Student: The target is a putative endonuclease from Alphaproteobacteria: MRGGWVYIMTNRPNGTLYTGVTSNIGRRAYEHREGLVEGFTKRYGLKRLVYMEFYERITDAIQRESNMKHWPRAWKAQLIVNYNPGWVDLFETLNQ

The starting binder is a nanobody, numbered sequentially along its chain: QVQLVESGGGMVQPGGSLRLSCAASGFDFDDYSSSWVRRAPGKGPEWVSYINSDGDLILYADSVKGRFTISRDNAKNTLYLQMNSLKPEDTALYYCARDGTIGSASGYWGQGTQVTVSS

Predicted complex (target, then binder):
């Protein structure tokens, strides 16, 4: 079973949040940035990758994403601040 | 009010095909993952397939791999299950589930659509 990533997209620091899960974070983040994914992130212009978390088993990543979808917004924001206090776009780190 | 309405079930012969649909309303469908879950007579729920909110991650139960295809149309708030090469053991009530964990039912299910495969 391949691994997976749980991630959060936003439009700006402390902006609108989208939590997702993918097996390929580099391709998926690029697709969001370029508006190639129909849905919530395109509708709200969420192009900045601000959080990512890897799981060796994709099913664990799916479970984590499902749990986080039920979190209050404040918990997701705190998670981001702990990981990425500047809310910088992490996309460039994916090419390393 | 979250609402999921399944349709497209029916009776088919072994080897036949059906396409199930699930119409979602009352929530931002494109923000949530979705699953198909089935309940065969006398059995508990069995997870069938999973698709994440934007459709780039898809998983299937081993029993349906290569025969079933899950898809979604976020513009129409609709989830689909294309079922090919149907077998008698696929006979079940099929449910659309929101935000479900692989192998478990979430709190939001439709009423289901019956699929019966028999000669």
């Amino acid at each position: 079973m391949r691994g997976g990533w749980v991630y959060i997209m936003t439009n700006r620091p402390n902006g609108t949040l989208y939590t997702g899960v993918t097996s390929n974070i580099g391709r998926r983040a690029y697709e969001h940035r370029e508006g190639l994914v129909e849905g919530f992130t395109k509708r709200y212009g969420l192009k900045r990758l601000v959080y990512m978390e890897f799981y060796e088993r994709i099913t664990d990543a799916i479970q984590r994403e499902s749990n986080m979808k039920h979190w209050p917004r404040a918990w997701k924001a705190q998670l981001i601040v702990n990981y990425n206090p500047g809310w910088v776009d992490l996309f460039e780190t994916l090419n390393q | 009010q979250v609402q999921l309405v399944e349709s497209g079930g029916g009776m088919v012969q072994p080897g036949g095909s059906l396409r199930l649909s699930c119409a979602a309303s009352g929530f931002d469908f494109d923000d949530y993952s979705s699953s198909w879950v089935r309940r065969a007579p006398g059995k508990g729920p069995e997870w069938v397939s999973y698709i994440n909110s934007d459709g780039d991650l898809i998983l299937y139960a081993d029993s349906v791999k290569g025969r079933f295809t899950i898809s979604r149309d976020n513009a129409k708030n609709t989830l689909y299950l294309q079922m090919n090469s149907l077998k008698p053991e696929d006979t079940a009530l099929y449910y659309c589930a929101r935000d479900g964990t692989i192998g478990s039912a979430s709190g939001y299910w439709g009423q289901g659509t019956q699929v019966t495969v028999s000669s």

Where do they meet?

Tutor: The site includes a basic patch around target R28, a stretch carrying target F40 and R43, strand residues Y18, V21 and T22, and a helix presenting target I62, S66 and K69. The binder's CDR1 lies against target F40 and K69, CDR2 spans the strand and the basic patch, and CDR3 meets the helix. All structures and outcomes here are computed predictions, with no laboratory measurement behind them.

Student: The first design is D31W/D56Q. Binder D31 touches target F40 and holds K69 by a salt bridge and a backbone hydrogen bond. Binder D56 hydrogen-bonds to target T22 and pairs with R27 and R28. What happens?

Tutor: It is predicted to bind much more weakly, with no reliable placement on the target, so the starting design remains the current lead. Removing acids that face basic residues is a plausible cause, though either mutation could dominate.

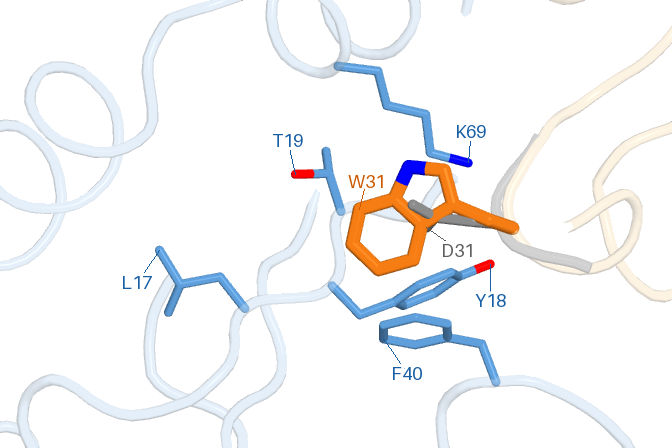
D31W near target Y18, F40 and K69, with the old side chain gray, the new one orange and target residues blue. Throughout, dashed lines are the polar contacts of just the one model drawn; the text follows the consensus of the predictions, so the two can differ.

Student: What about L59V/D99A? Binder L59 rests on target I62, and binder D99 hydrogen-bonds to target H70.

Tutor: This pair is predicted to bind more weakly than the current lead, and its pose is uncertain. Valine may be too short to reach target I62, while alanine cannot make the side-chain hydrogen bond.

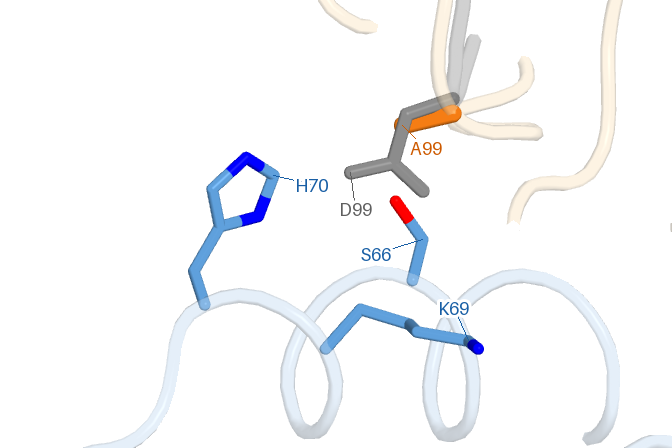
D99A beside target S66, K69 and H70.

Student: In D30F/T101S, binder D30 lies against target G39 and F40, hydrogen-bonds to the F40 backbone and forms a salt bridge with R43. Binder T101 touches target Q63. How does it fare?

Tutor: It is predicted to bind more weakly. No dependable complex emerges, but phenylalanine offers neither the charge nor the hydrogen bond of aspartate, which may explain the loss.

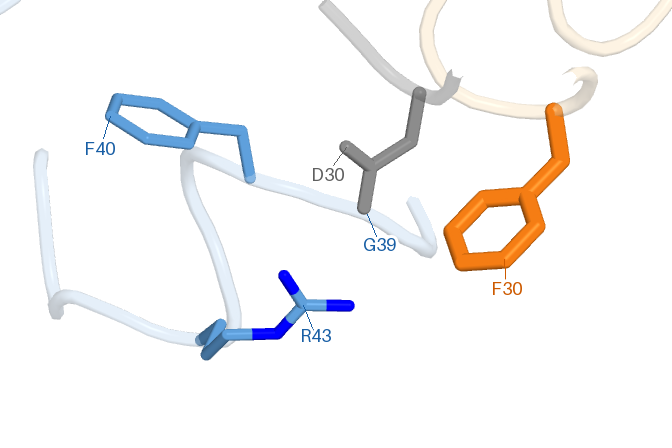
D30F with target G39, F40 and R43.

Student: D31E/G107T lengthens the binder's acid beside target F40 and K69, and replaces a glycine with no steady contact. What does that do?

Tutor: Predicted binding is about the same, and the current lead stays. Binder E31 keeps the contact with target F40 and the backbone bond to K69 but loses the salt bridge, while binder S106 gains a hydrogen bond to target H70. Either these changes offset each other or that bridge contributes little.

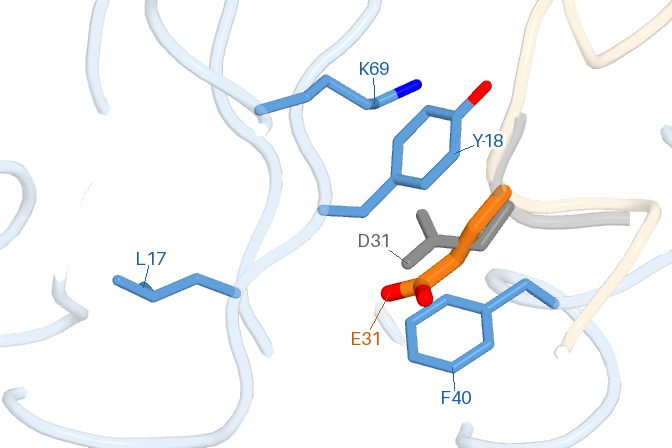
D31E near target Y18, F40 and K69.

Student: And D30L/Y32K? Binder D30 engages target G39, F40 and R43, and binder Y32 leans on target K69.

Tutor: The prediction is that it binds more weakly, without a clear pose. Leucine gives up aspartate's polar bonds, and the new lysine may be repelled by target K69.

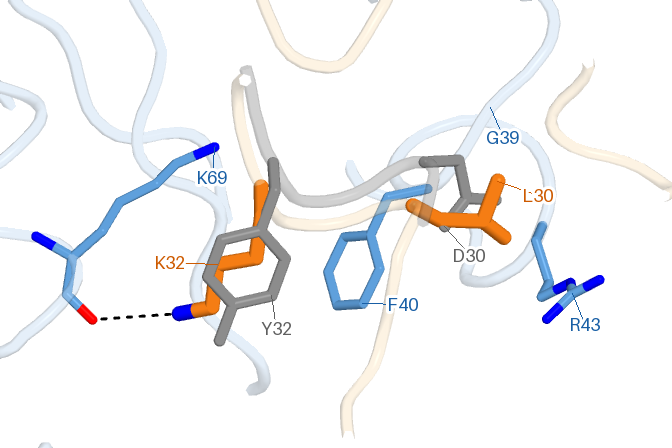
D30L/Y32K with target G39, F40, R43 and K69.

Student: D30K/Y50R replaces that same acid facing target R43, along with binder Y50, which sits against target I62. What is expected?

Tutor: It is predicted to bind far more weakly. Its contacts cannot be trusted, but the likely difficulties are a positive charge next to target R43 and another against hydrophobic I62.

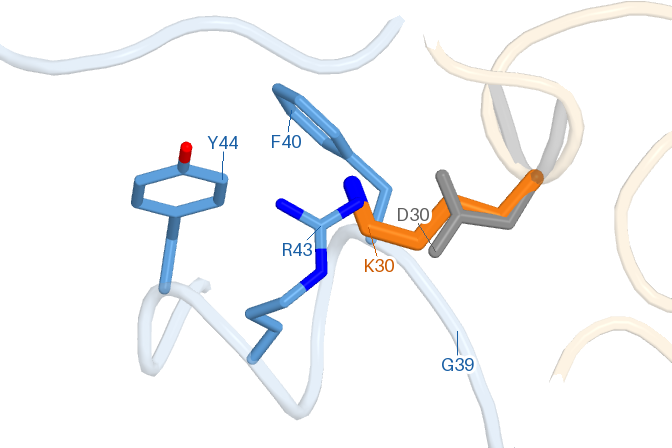
D30K, laid onto the earlier design's pose, near target F40, R43 and Y44.

Student: How about Y50F/D99N, at the binder's contacts with target I62 and H70, respectively?

Tutor: Although both mutations preserve shape, the design is predicted to bind much more weakly and finds no convincing pose. The tyrosine hydroxyl or the aspartate charge may matter, but the old contacts do not explain so large a drop.

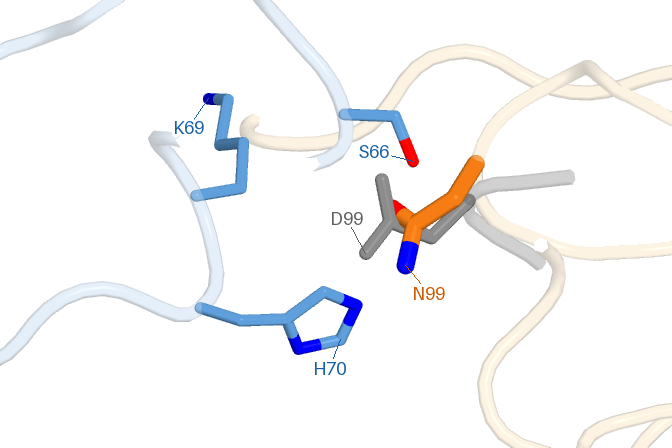
D99N beside target S66, K69 and H70.

Student: In D28T/T101A, binder D28 only grazes target F40 and R43, and binder T101 contacts target Q63. What is the outcome?

Tutor: This design is predicted to bind more weakly, and its placement is unresolved. Binder D28 might attract target R43 from a distance, or alanine might lose useful packing; the pair cannot separate these.

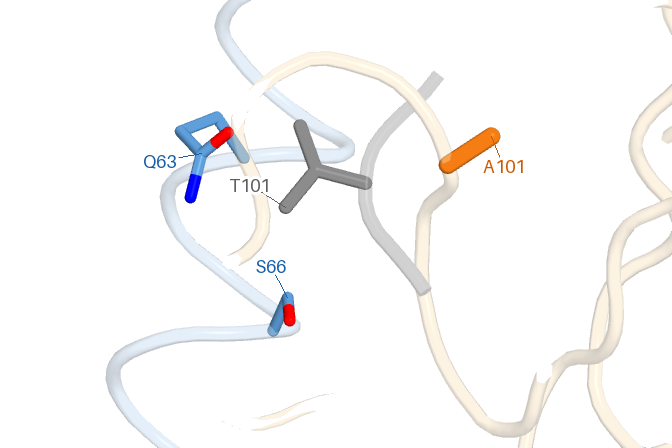
T101A near target Q63 and S66.

Student: D31Y/G100P replaces the binder's acid at target F40 and K69, and a CDR3 glycine with no stable contact. How does it compare?

Tutor: It is predicted to bind much more tightly and becomes the current lead, so both mutations carry forward. Binder Y31 nestles against target Y18, F40 and K69, keeping the backbone bond to K69. Binder P100 meets target I62 and S66, and binder D54 gains a hydrogen bond to target Y18. Aromatic packing may outweigh the lost salt bridge, and proline may stiffen the loop while adding contact, but neither can be credited alone.

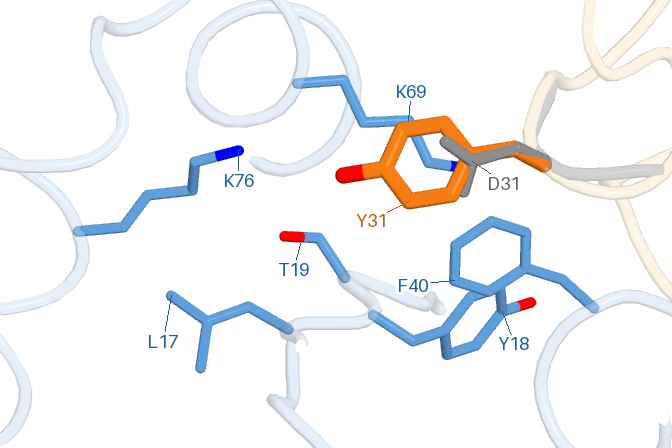
D31Y among target L17, Y18, F40, K69 and K76.

Student: In this lead, binder S53 hydrogen-bonds to target Y18 and K69, while binder D56 bonds to target T22 and pairs with R28. What does S53F/D56N do?

Tutor: It is predicted to bind far more weakly than the current lead, with no trustworthy pose. Phenylalanine probably crowds a small polar space, and asparagine lacks the charge that complements target R28.

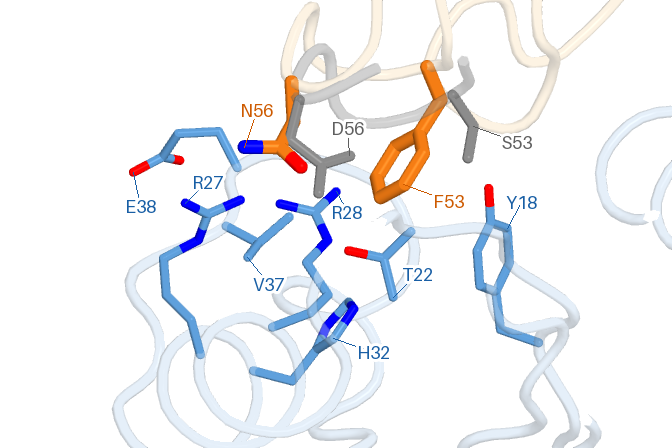
S53F/D56N near target Y18, T22, R28 and H32.

Student: And S53V/D56P, at those same contacts with target Y18, K69, T22 and R28?

Tutor: Again, the design is predicted to bind much more weakly. Binder V53 only brushes target Y18 and K69, binder P56 hardly reaches target R28, and binder D54 loses its hydrogen bonds to target Y18 and H32. This suggests that CDR2's polar contacts depend on one another.

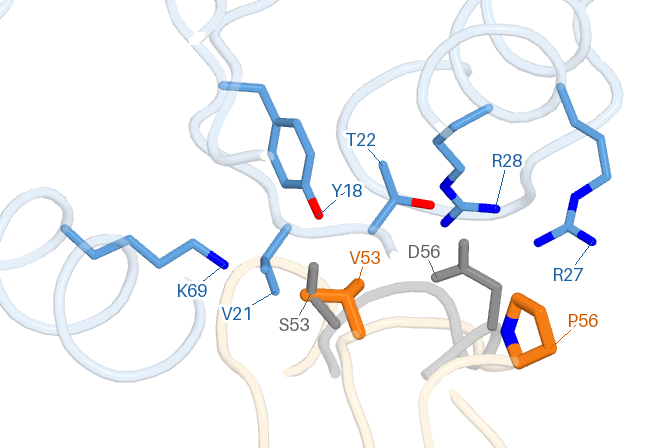
S53V/D56P with target Y18, T22, R28 and K69.

Student: Binder N52 hydrogen-bonds to the backbone of target V21, and binder L57 lies against target V21, I58 and I62. What comes of N52Y/L57V?

Tutor: The pair is predicted to bind far more weakly, and no reliable arrangement appears. Tyrosine may not fit where asparagine meets the strand, and valine may underfill the hydrophobic patch.

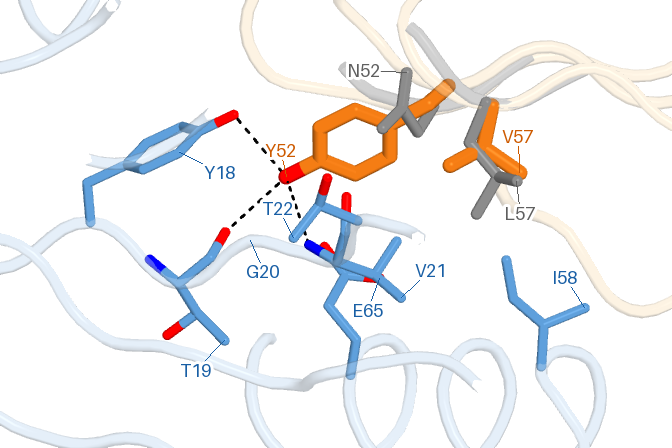
N52Y/L57V near target Y18, V21, T22 and I58.

Student: Y50L/D54F changes the binder's ring at target I62, plus binder D54, which bonds to target Y18 and H32, touches V37 and pairs with R28. What follows?

Tutor: It is predicted to bind much more weakly, with its position on the target in doubt. Phenylalanine cannot replace those polar bonds, which seems costly, though losing the ring of binder Y50 may contribute.

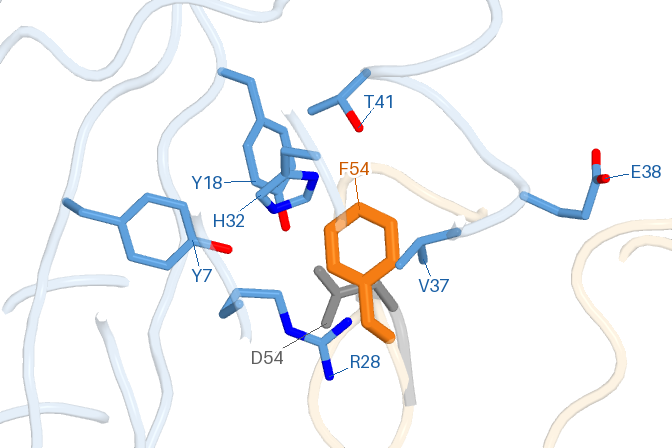
D54F among target Y18, R28, H32 and V37.

Student: What about G55S/D56E? Binder G55 has no consistent contact, and binder D56 holds target T22 and R28.

Tutor: This one is predicted to bind more weakly. Binder S55 still makes no steady contact. Binder E56 hydrogen-bonds to target T22 and touches R28, but the salt bridge is gone, as are the bonds from binder D54 to target Y18 and H32. Keeping the charge is apparently insufficient: the turn may need aspartate's length, glycine's flexibility or both.

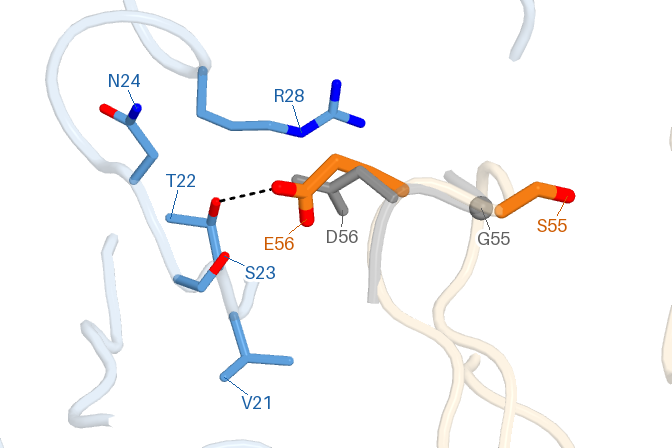
G55S/D56E beside target V21, T22 and R28.

Student: In Y31N/P100N, binder Y31 contacts target Y18, F40 and K69, and binder P100 contacts target I62 and S66. How do asparagines fare?

Tutor: With them, the nanobody is predicted to bind more weakly. Binder N31 keeps target F40 and the backbone bond, but no longer packs against Y18 or K69, although binder Y32 now touches that lysine. Binder N100 keeps target I62 and bonds to Q63 but loses S66. The packing of the original rings seems more valuable than the new contacts.

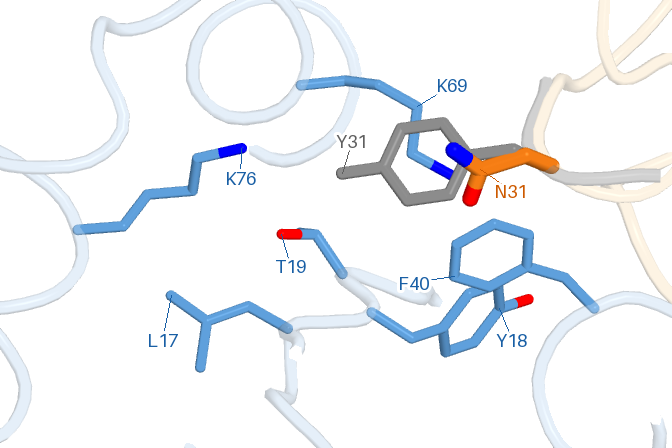
Y31N near target Y18, F40, K69 and K76.

Student: D99G/I102F replaces the binder's hydrogen-bond partner for target H70, and an isoleucine with no steady contact in the current lead. What is the result?

Tutor: It is predicted to bind more tightly, and becomes the current lead with both mutations. Binder G99 makes no lasting contact, while binder F102 rests on target I62. The ring may cover that hydrophobic surface better, and glycine may help the loop adjust, but their shares are unknown. The bond to target H70 appears dispensable here.

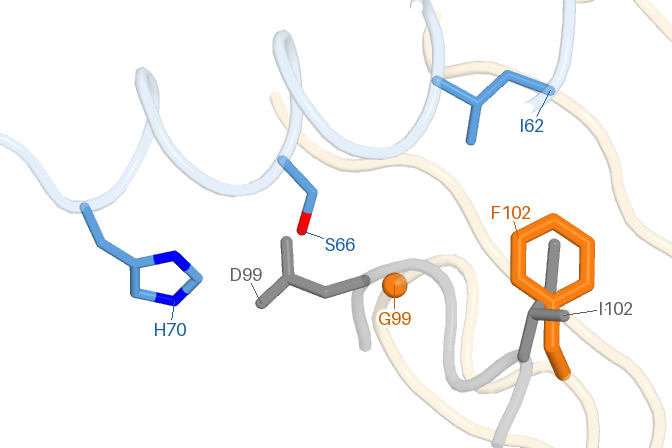
D99G/I102F with target I62, S66 and H70.

Student: And D30K/S53Q? Binder D30 still engages target G39, F40 and R43, and binder S53 hydrogen-bonds to target Y18.

Tutor: That design is predicted to bind far more weakly and has no credible pose, so the current lead stands. Lysine probably repels target R43, and glutamine may be too long for serine's place.

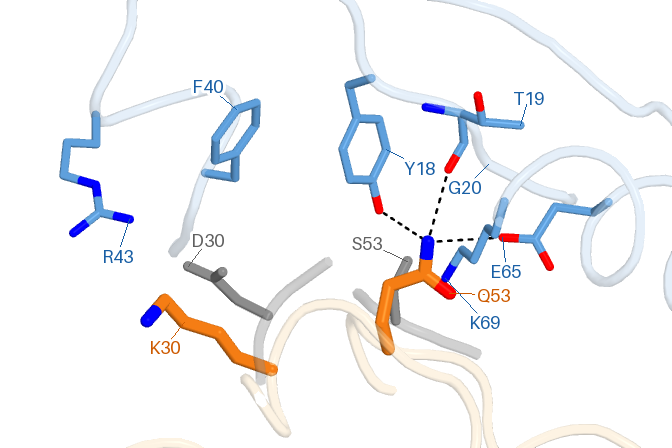
D30K/S53Q near target Y18, F40, R43 and K69.

Student: Which design is best overall?

Tutor: D31Y/D99G/G100P/I102F, which has a confidently modelled interface and is predicted to bind much more tightly than the start: QVQLVESGGGMVQPGGSLRLSCAASGFDFDYYSSSWVRRAPGKGPEWVSYINSDGDLILYADSVKGRFTISRDNAKNTLYLQMNSLKPEDTALYYCARGPTFGSASGYWGQGTQVTVSS

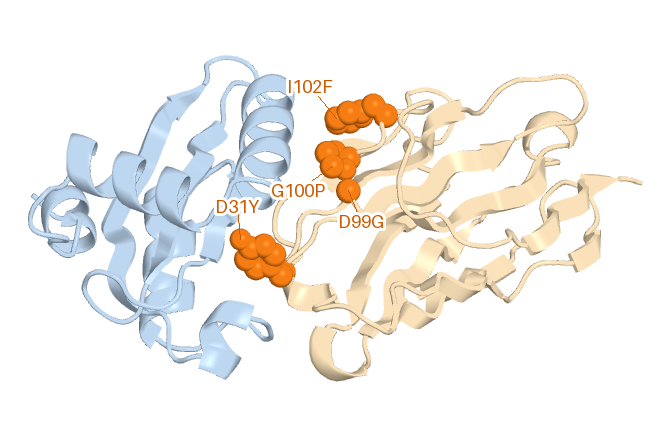
The final complex, with the target pale blue, the binder pale orange and side chains that differ from the start as orange spheres.

Student: So what does this target want from a binder?

Tutor: The predictions favor acids facing its arginines: binder D28 and D30 at target R43, and binder D54 and D56 at target R28. They favor small polar residues along the strand, with binder N52 at the backbone of target V21 and binder S53 at target Y18. Elsewhere they favor packing: binder Y31 against target Y18, F40 and K69, and binder Y50, L57, L59, P100 and F102 around target I62.

Because the mutations come in pairs, single-position lessons are inferences. Still, the predictions argue against hydrophobic or positive residues at binder position 30, larger side chains at 52 to 54, shortening the leucines at 57 and 59, and replacing Y50 or D56, even with close chemical relatives.